Target: ATP-binding cassette domain-containing protein, from Bacillales (possibly one domain of it): HKTIEDNVAFGLKMQKVGKKKRLNAARSMLDHVGLSGFGRRFPEELSGGQQQRVALARALVANPRVLLMDEPFSALDKKKKKQR
Starting antibody, heavy then light variable domain, each chain numbered sequentially from its own first residue: VH: QVQLVQSGAEVKKPGASVKVSCKASGYTFGKYFISWVRQAPGQGIEWMGWIPIDLGIKNYAQKVQGRVTMTTDRSTSTAYMDLRSLRSDDTAVYYCARLGLDTKDLGVLDFKDMVWGQGTTVTVSS VL: DVVMTQSPLSLPVTLGQPASISCRSSQSLLHSNGNSYLNWFQQRPGQSPRRLIYKVSNRDSGVPDRFSGSGSGTDFTLKISRVEAEDVGFYYCMQNLDYSFTFGGGTKVEIK

Predicted complex (target, then binder):
């Protein structure tokens, strides 16, 4: 069992990036894919759509050449759209 | 049955814009990427960009950066590619493709379950 | 961008005979995970492209065994062991190591 942030950071771990730096990068990428605050959760806690976003974050975190043409509205807006 | 159906052929003058649509059916639209490629007459395939659905992450090929916008409309399961400031060398067949993300490989976007649209011919001439 | 160079540009073949297409990349396609990210696509006349091979040598679903891929680093090969009439068309290599995907210029396979 690995947390979501550990899963996202795994490629950076294989590139020998230090733990603090790779987890900070993983959390930042999770913010970009709309999963702010999910880093400490486990994969089994996610919907299918959320699992796809984790897979995307994992693929992108090790490649800094990805361009963000249309910056999304802030991840904070998505964070505040909790279902109640 | 998974299907991508693109909008019809377009004839444009240099300096104009074109917006090609790609309507998806037969699958959960938000679970996949949409990629766009084009093929000029008698030429090879040129990748233009990809987007994951409903994210602000967009990745455009350098040659079209600044002239292309790729968007989606989840309510109609439709992807769009808008190419501006058209030139004669933008004359091509434009294809959309659905890409599934293969999650087994680390640190790479590896794709599976590809499905292609039928193509949209865009002709740019004076 | 990674430049992909194919040879030959045109490949006339006799039915039932083998065909071989080369692809070279301007940089290594080997990832630190040990895989190389080279794909082969087929485009039959009047049709959309179809992926045949991914990660150098893996056949995509529904691709006949007569198609095989090999290579490493910057040099890759697609082989058709026995060309059939339905194999006529264009073949393209493509890299997806760099997220700015690039294709080779294509090889036209035709029956002579």
């Amino acid at each position: 069992h690995k947390t979501i942030e550990d899963n996202v950071a795994f490629g950076l771990k294989m590139q020998k990036v230090g733990k603090k730096k790779r987890l900070n990068a993983a959390r930042s990428m999770l913010d970009h894919v709309g999963l702010s605050g999910f880093g400490r959760r486990f994969p089994e806690e996610l919907s299918g759509g959320q699992q796809q976003r984790v897979a995307l974050a994992r693929a992108l975190v090790a490649n800094p050449r990805v361009l963000l043409m249309d910056e999304p509205f802030s991840a904070l807006d998505k964070k505040k759209k909790k279902q109640r | 049955q998974v299907q991508l159906v693109q909008s019809g052929a377009e004839v444009k003058k240099p300096g104009a814009s074109v917006k090609v649509s790609c309507k998806a059916s037969g699958y959960t639209f938000g679970k996949y990427f949409i990629s766009w490629v084009r093929q000029a007459p008698g030429q090879g395939i040129e990748w233009m960009g990809w987007i994951p659905i409903d994210l602000g992450i967009k990745n455009y090929a350098q040659k079209v950066q600044g002239r292309v916008t790729m968007t989606t409309d989840r309510s109609t399961s439709t992807a769009y590619m808008d190419l501006r400031s058209l030139r004669s060398d933008d004359t091509a067949v434009y294809y959309c493709a659905r890409l599934g993300l293969d999650t087994k490989d680390l640190g790479v976007l590896d794709f599976k379950d590809m499905v292609w649209g039928q193509g949209t011919t865009v002709t740019v001439s004076s | 961008d990674v430049v992909m160079t194919q040879s030959p540009l045109s490949l006339p073949v006799t039915l039932g005979q083998p065909a071989s297409i080369s692809c070279r990349s301007s940089q290594s396609l080997l990832h630190s995970n040990g895989n190389s990210y080279l794909n082969w696509f087929q485009q039959r006349p009047g049709q959309s492209p179809r992926r045949l091979i991914y990660k150098v040598s893996n056949r995509d679903s529904g691709v006949p065994d007569r198609f095989s891929g090999s290579g490493s680093g910057t040099d890759f090969t697609l082989k058709i062991s026995r060309v059939e009439a339905e194999d006529v068309g264009f073949y393209y290599c493509m890299q997806n190591l760099d997220y700015s995907f690039t294709f080779g210029g294509g090889t036209k396979v035709e029956i002579k």
Every structure and outcome below is computed, a model's prediction that no experiment has tested.

Q: Take the starting antibody as the template. Heavy P52→F, in CDR-H2, and heavy V108→P, in CDR-H3, are changed together. Is this pair expected to be affinity-enhancing or affinity-reducing?

A: Expected to be enhancing, so both changes enter the template. The starting antibody has no reliable modelled pose, so its old contacts are unknown. In the variant, heavy F52 packs against target L56, while heavy P108 only grazes A59. A large nonpolar ring plausibly suits a leucine, but the two changes are not separated.

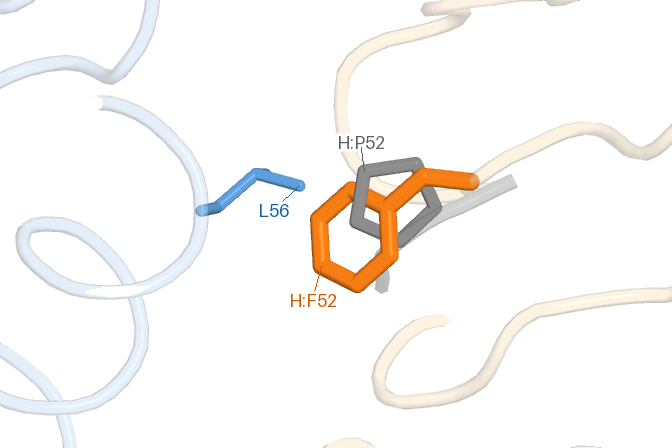
Heavy P52→F near target L56, with the old side chain in gray, the new one in orange and the target's residues in blue. Throughout, dashed lines are the polar contacts of just the one model drawn; the text goes by what most predictions agree on, which may be fewer bonds.

Q: Is the variant with heavy L55→D, in CDR-H2, and light Y99→F, in CDR-L3, going to bind the target worse?

A: Yes, much worse by prediction, and the template stands. There, heavy L55 packs on target V33, and light Y99 packs on A59 and N63 while its side chain hydrogen-bonds to the backbone of A59. The variant gives no dependable pose to compare. Aspartate's charge is a poor match for a valine, which may be part of the cause; the share due to F99 cannot be told.

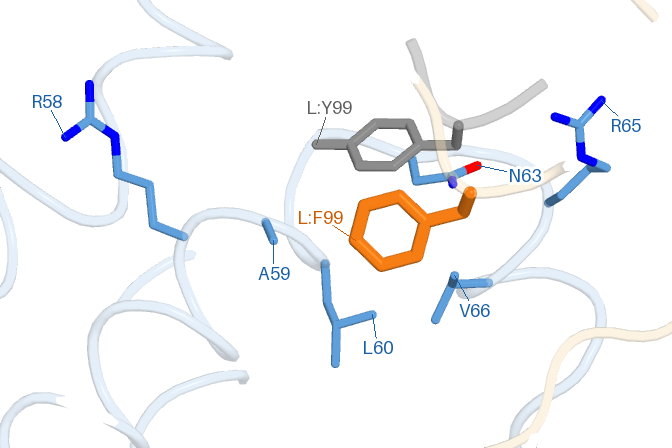
Light Y99→F, with target R58, A59, L60, N63, R65 and V66.

Q: Imagine a version of this binder that differs from the template only by heavy G107→L, in CDR-H3, and light Y99→K, in CDR-L3. How would its affinity for the target compare?

A: Far lower predicted affinity than the template, which is kept. Heavy G107 lightly touches target R58 and A59, and light Y99 makes the A59 and N63 contacts already described. No trustworthy pose emerges for the variant. A lysine brings positive charge to a region that includes R58, a plausible handicap, though L107 could equally be at fault.

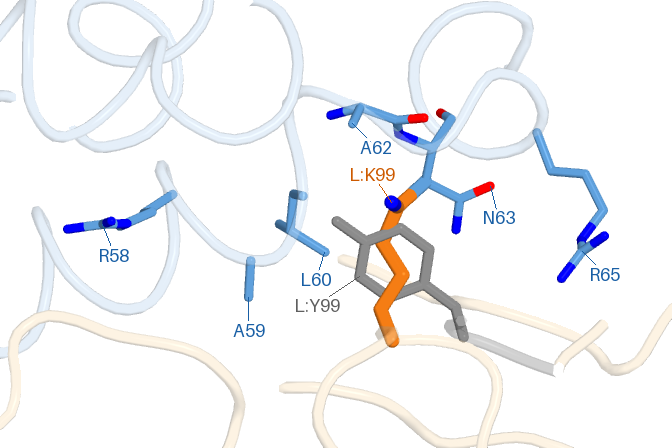
Light Y99→K, with target R58, A59, L60, A62, N63 and R65.

Q: Heavy I57→V, in CDR-H2, is paired with heavy D105→K, in CDR-H3. Is the pair expected to be affinity-enhancing or affinity-reducing?

A: Expected to be reducing, so neither change is kept. In the template, heavy I57 packs on target L60 and L68, and the backbone of heavy D105 hydrogen-bonds to R58. The variant's pose is too uncertain to read. Replacing an acid with a lysine beside an arginine probably adds repulsion; valine's smaller side chain may also matter.

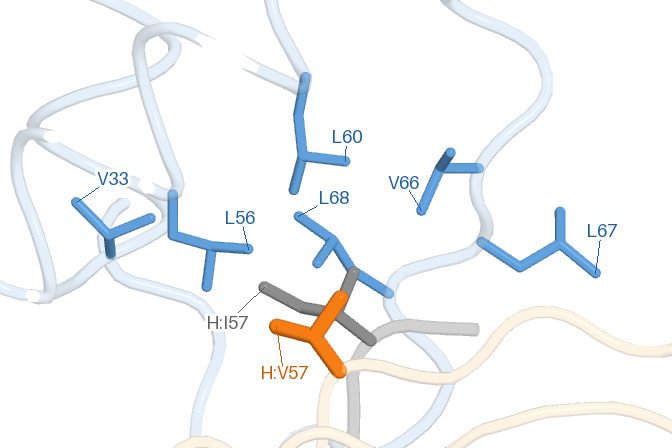
Heavy I57→V, with target V33, L56, L60, V66, L67 and L68.

Q: Light Y99→I, in CDR-L3, is made alone. Is this variant going to bind the target worse?

A: No, better, according to the prediction, and I99 joins the template. The tyrosine's hydrogen bond to the backbone of target A59 disappears, but isoleucine still packs on A59 and N63 and adds V66. Elsewhere, heavy N59 gains V66, while heavy K58 loses a salt bridge with D70 and heavy L101 loses L56. A fully nonpolar side chain seems to suit A59 and V66 well enough to outweigh the losses.

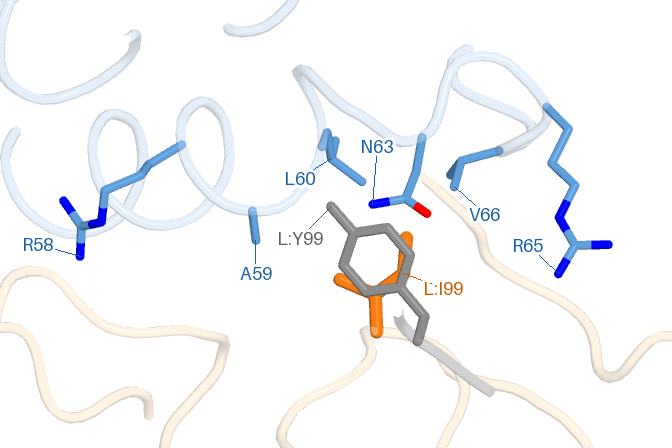
Light Y99→I, with target R58, A59, L60, N63, R65 and V66.

Q: Imagine a version that differs from the template only by heavy I57→G, in CDR-H2, and heavy L109→Y, in CDR-H3. How would its affinity compare?

A: Much lower than the template's, the model predicts, and the template is unchanged. Heavy I57 has light contacts with target H32, V33, L56 and L60, and heavy L109 packs on L56 and A59. The variant has no pose firm enough to interpret. Glycine offers no side chain to cover those residues, and tyrosine is bulkier and more polar than leucine; either could hurt.

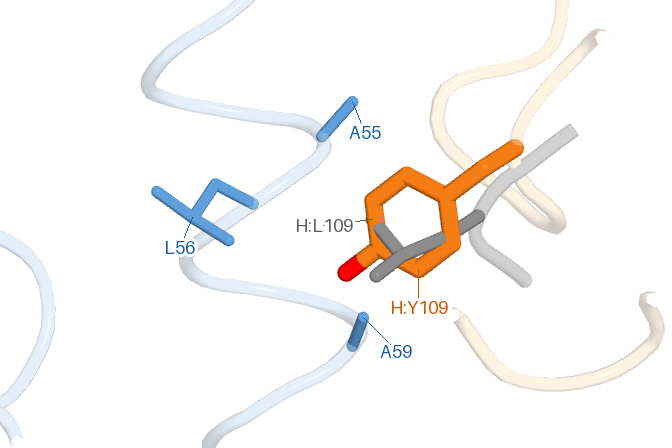
Heavy L109→Y, the variant laid onto the earlier design's pose, with target A55, L56 and A59.

Q: Heavy K31→N, in CDR-H1, and light D98→G, in CDR-L3, are changed together. Expected to be affinity-enhancing or affinity-reducing?

A: Expected to be enhancing; both changes are carried forward. Heavy K31 merely brushes target Q52, whereas N31 packs on G49 and makes a backbone hydrogen bond to Q52. Light D98 loses only a faint contact with N63. The pose shifts: heavy F52 gains R53 and heavy T103 gains Q51, while heavy N59 and light I99 let go of V66. The shorter, uncharged asparagine may fit more closely here, but the gain belongs to the pair.

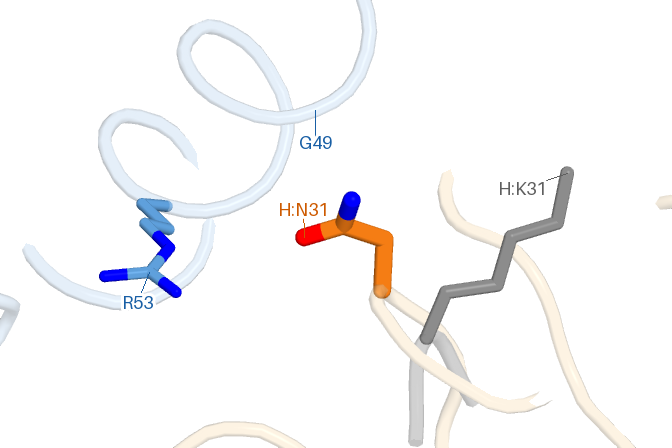
Heavy K31→N, with target G49 and R53.

Q: Is the variant with heavy L55→F, in CDR-H2, and light I99→P, in CDR-L3, going to bind the target worse?

A: Yes, far worse by prediction, so the template remains. Heavy F55 keeps L55's packing on target V33 and R53 and adds G34. Light P99 keeps N63 and gains V66 but loses A59 and L60. Heavy D54 also loses its salt bridge with R53, and heavy F52 its packing there. Losing that charge pairing may outweigh new contacts made by heavy W50 with L60 and heavy L101 with Q52.

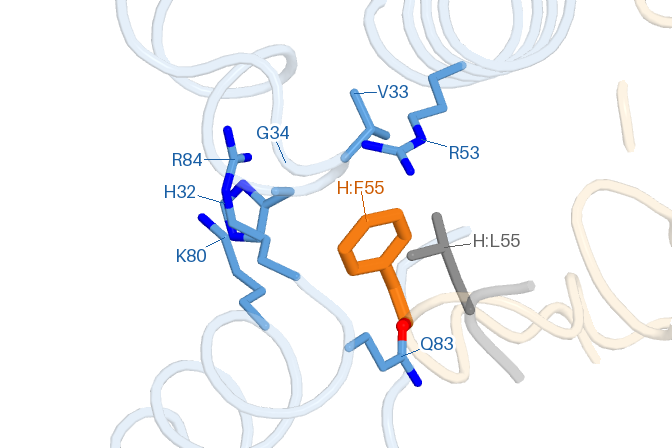
Heavy L55→F, with target H32, V33, G34, R53, K80, Q83 and R84.

Q: Imagine a version that differs from the template only by heavy G107→T, in CDR-H3. How would its affinity compare?

A: Lower, in the model's estimate, and glycine stays. The backbone of heavy G107 hydrogen-bonds to target R58; T107 only skims A55, and the pose shifts. Heavy L106 now makes a backbone hydrogen bond to R58 but loses F10, heavy N31 loses its bond to Q52, and light S32 leaves M14. Heavy I57 gains L60 and heavy N59 gains V66. Threonine's added bulk is the likely problem.

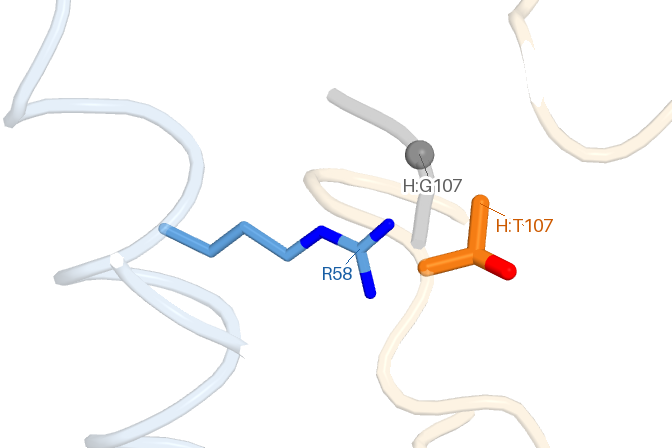
Heavy G107→T, with target R58.

Q: Heavy L55→W, in CDR-H2, meets heavy L101→H, in CDR-H3. Is this pair expected to be affinity-enhancing or affinity-reducing?

A: Expected to be strongly reducing; the template is retained. Heavy L55 packs on target V33 and R53, and heavy L101 on A55. The variant's pose cannot be relied on. Tryptophan is much larger than leucine and histidine more polar, so either may spoil a nonpolar fit.

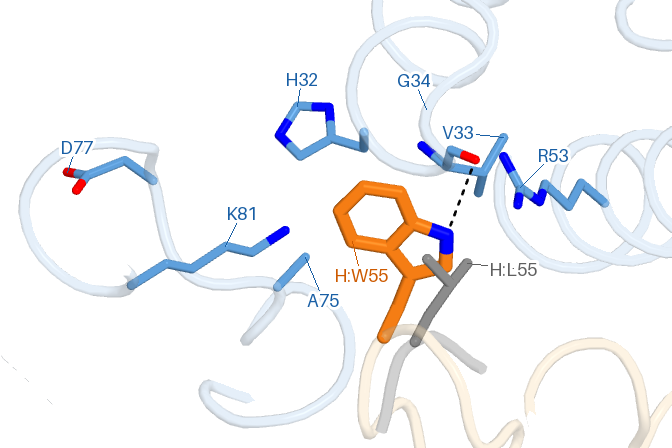
Heavy L55→W, with target H32, V33, G34, R53, A75, D77 and K81.

Q: Is the variant with light S32→L, in CDR-L1, and light S100→V, in CDR-L3, going to bind the target worse?

A: Yes, worse is the prediction, and both serines stay. The contacts do not explain it: residue 32 packs on target M14 before and after, residue 100 has no lasting contact either way, and light I99 even gains V66.

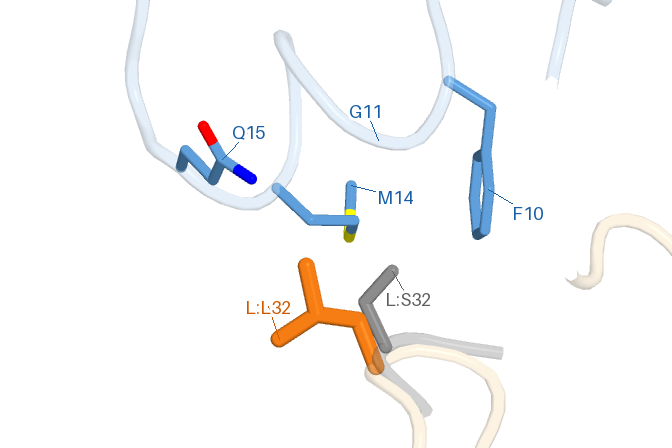
Light S32→L, with target F10, G11, M14 and Q15.

Q: Imagine a version that differs from the template only by heavy I57→L, in CDR-H2, and light I99→V, in CDR-L3. How would its affinity compare?

A: Lower predicted affinity, so the template holds. Heavy I57 packs on target F73, but L57 turns to L67. Light V99 keeps A59 and N63 and swaps L60 for V66. Heavy N59 gains V66 and heavy L101 gains Q52, evidently without compensating. Valine's smaller size may cost some packing, though the pair is not resolved.

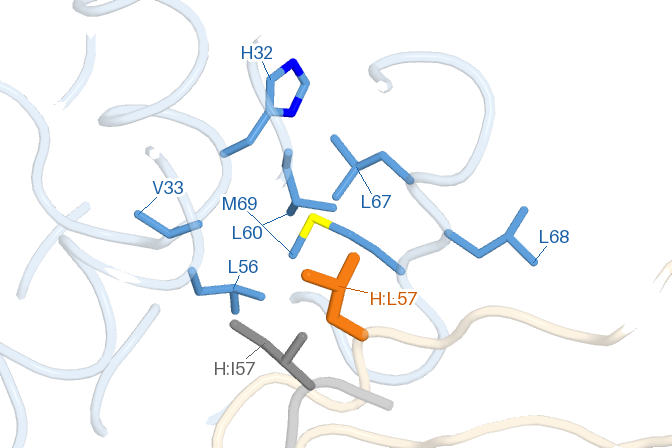
Heavy I57→L, with target H32, V33, L56, L60, L67, L68 and M69.

Q: Heavy Y32→G, in CDR-H1, and heavy G100→V, in CDR-H3, are changed together. Expected to be affinity-enhancing or affinity-reducing?

A: Expected to be enhancing, and both changes enter the template. Heavy Y32 has no lasting target contact; G32 lightly touches Q52, as residue 100 does before and after. Nearby, heavy F52 now packs on Q52, and a backbone hydrogen bond to Q52 passes from heavy N31 to heavy L101. Removing a bulky ring may ease this rearrangement, but the contact changes are modest and the credit is shared.

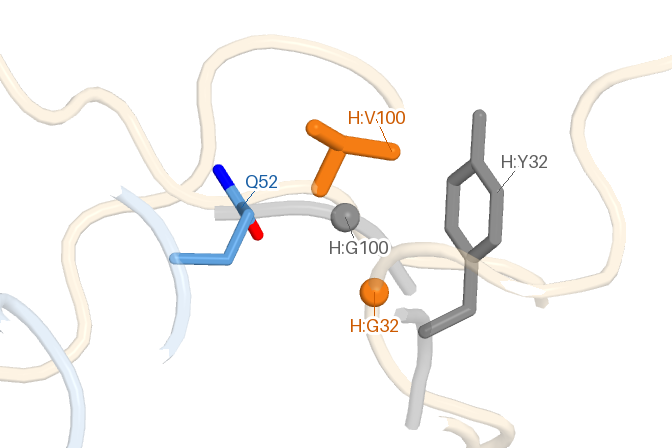
Heavy G100→V and heavy Y32→G, with target Q52.

Q: Is the variant with heavy I57→L, in CDR-H2, and heavy L106→I, in CDR-H3, going to bind the target worse?

A: Yes, worse, as modelled, and neither change is kept. Heavy L57 still packs on target F73. Heavy L106 packs on K2, N7, F10 and R58, but I106 reaches only F10 and R58. Hydrogen bonds from heavy T103 to Q51 and from the backbone of heavy G107 to R58 are lost, as is heavy L109's packing on L56; heavy L101 gains L56. The differently shaped isoleucine may fill this site less well.

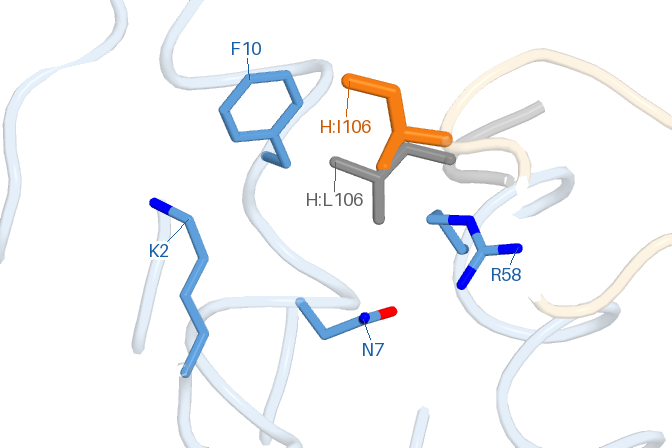
Heavy L106→I, with target K2, N7, F10 and R58.

Q: Imagine a version that differs from the template only by heavy V100→E, in CDR-H3, and light I99→Y, in CDR-L3. How would its affinity compare?

A: Lower than the template's, by prediction; the template stays. Light Y99 keeps I99's packing on target A59, L60 and N63 and adds side-chain hydrogen bonds to their backbones. Heavy E100 still only grazes Q52. But the pose shifts, and heavy L106 loses K2 and N7 while heavy L109 loses L56. Lost nonpolar packing may outweigh the added polar contacts.

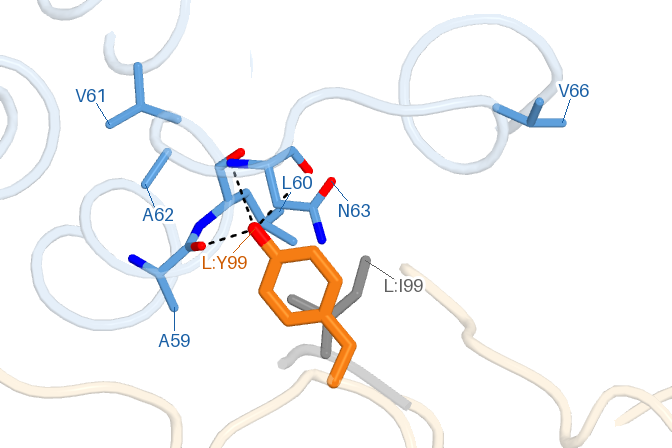
Light I99→Y, with target A59, L60, V61, A62, N63 and V66.

Q: Two neighbours in CDR-H2 change: heavy D54→S and heavy L55→I. Is the pair expected to be affinity-enhancing or affinity-reducing?

A: Expected to be neither; affinity is predicted to be about the same, and the template is not replaced. Heavy D54's salt bridge with target R53 becomes a hydrogen bond from S54. Heavy I55 keeps V33 but loses R53, and in a shifted pose heavy I57 loses F73. Serine's polarity may partly stand in for the lost charge.

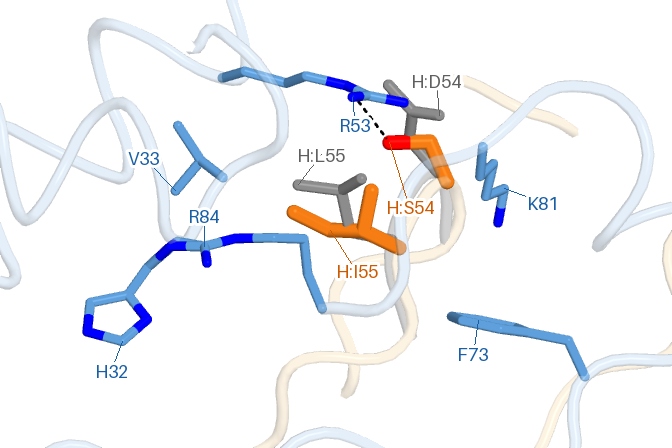
Heavy L55→I and heavy D54→S, the old binder laid onto the new pose, with target H32, V33, R53, F73, K81 and R84.

Q: Is the variant with heavy D54→H, in CDR-H2, and heavy L109→F, in CDR-H3, going to bind the target worse?

A: Yes, far worse by prediction, and the template stands. Heavy H54 has no lasting contact in place of the salt bridge with target R53. Heavy F109 packs on H32 instead of L56 and A59. The pose shifts, costing heavy I57 its F73 contact and heavy L106 its K2 and N7 contacts. Losing the acid opposite an arginine is a likely contributor, alongside the larger ring at 109.

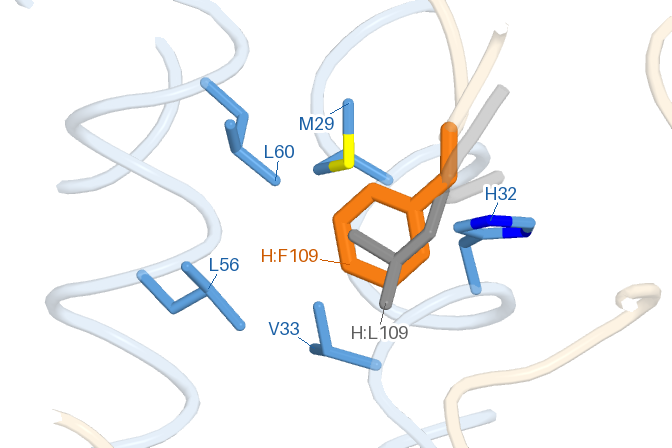
Heavy L109→F, the old binder laid onto the new pose, with target M29, H32, V33, L56 and L60.

The overall best is the template reached with heavy Y32→G and heavy G100→V. It also carries heavy K31→N, P52→F and V108→P, and light D98→G and Y99→I. It is predicted to be far better than the starting antibody, with moderate confidence in its interface: VH: QVQLVQSGAEVKKPGASVKVSCKASGYTFGNGFISWVRQAPGQGIEWMGWIFIDLGIKNYAQKVQGRVTMTTDRSTSTAYMDLRSLRSDDTAVYYCARLVLDTKDLGPLDFKDMVWGQGTTVTVSS VL: DVVMTQSPLSLPVTLGQPASISCRSSQSLLHSNGNSYLNWFQQRPGQSPRRLIYKVSNRDSGVPDRFSGSGSGTDFTLKISRVEAEDVGFYYCMQNLGISFTFGGGTKVEIK

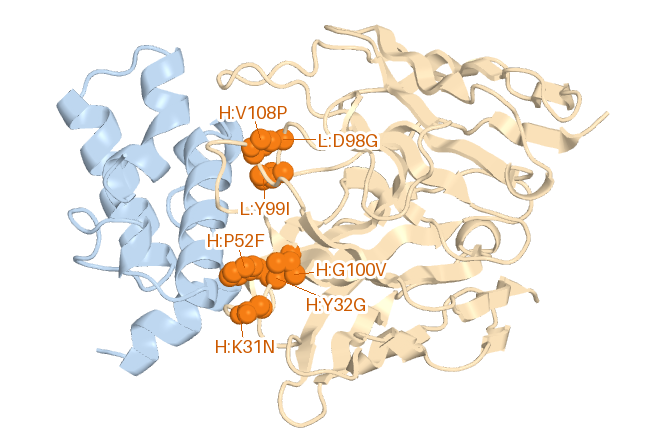
The whole final complex, target pale blue and binder pale orange, with the side chains that differ from the start as orange spheres.

Q: What does this target want from a binder?

A: The predictions favor nonpolar side chains of the right size, a well-placed acid and a compact CDR-H3. Heavy F52, L55, I57, L101, L106 and L109 and light I99 cover the target's V33, A55, L56, A59, L60 and F73, along with parts of its polar residues. At heavy 55, leucine is favored: variants with aspartate, phenylalanine or tryptophan all fall far behind, while isoleucine is tolerated beside D54→S. At heavy 57, isoleucine outlasts valine, glycine and leucine. At heavy 109, leucine outlasts tyrosine and phenylalanine. All these variants carried a second change, so these lessons are likely rather than proven.

Two lessons come from single changes: isoleucine beats tyrosine at light 99, and glycine beats threonine at heavy 107, where R58 accepts a backbone partner.

Heavy D54 pairs with the positive R53; serine may serve, but histidine looks risky. Heavy T103 adds a hydrogen bond to Q51. The things to avoid are charge or excess bulk in the nonpolar contacts, added side chains at heavy 107, and, more tentatively, lysine near R58.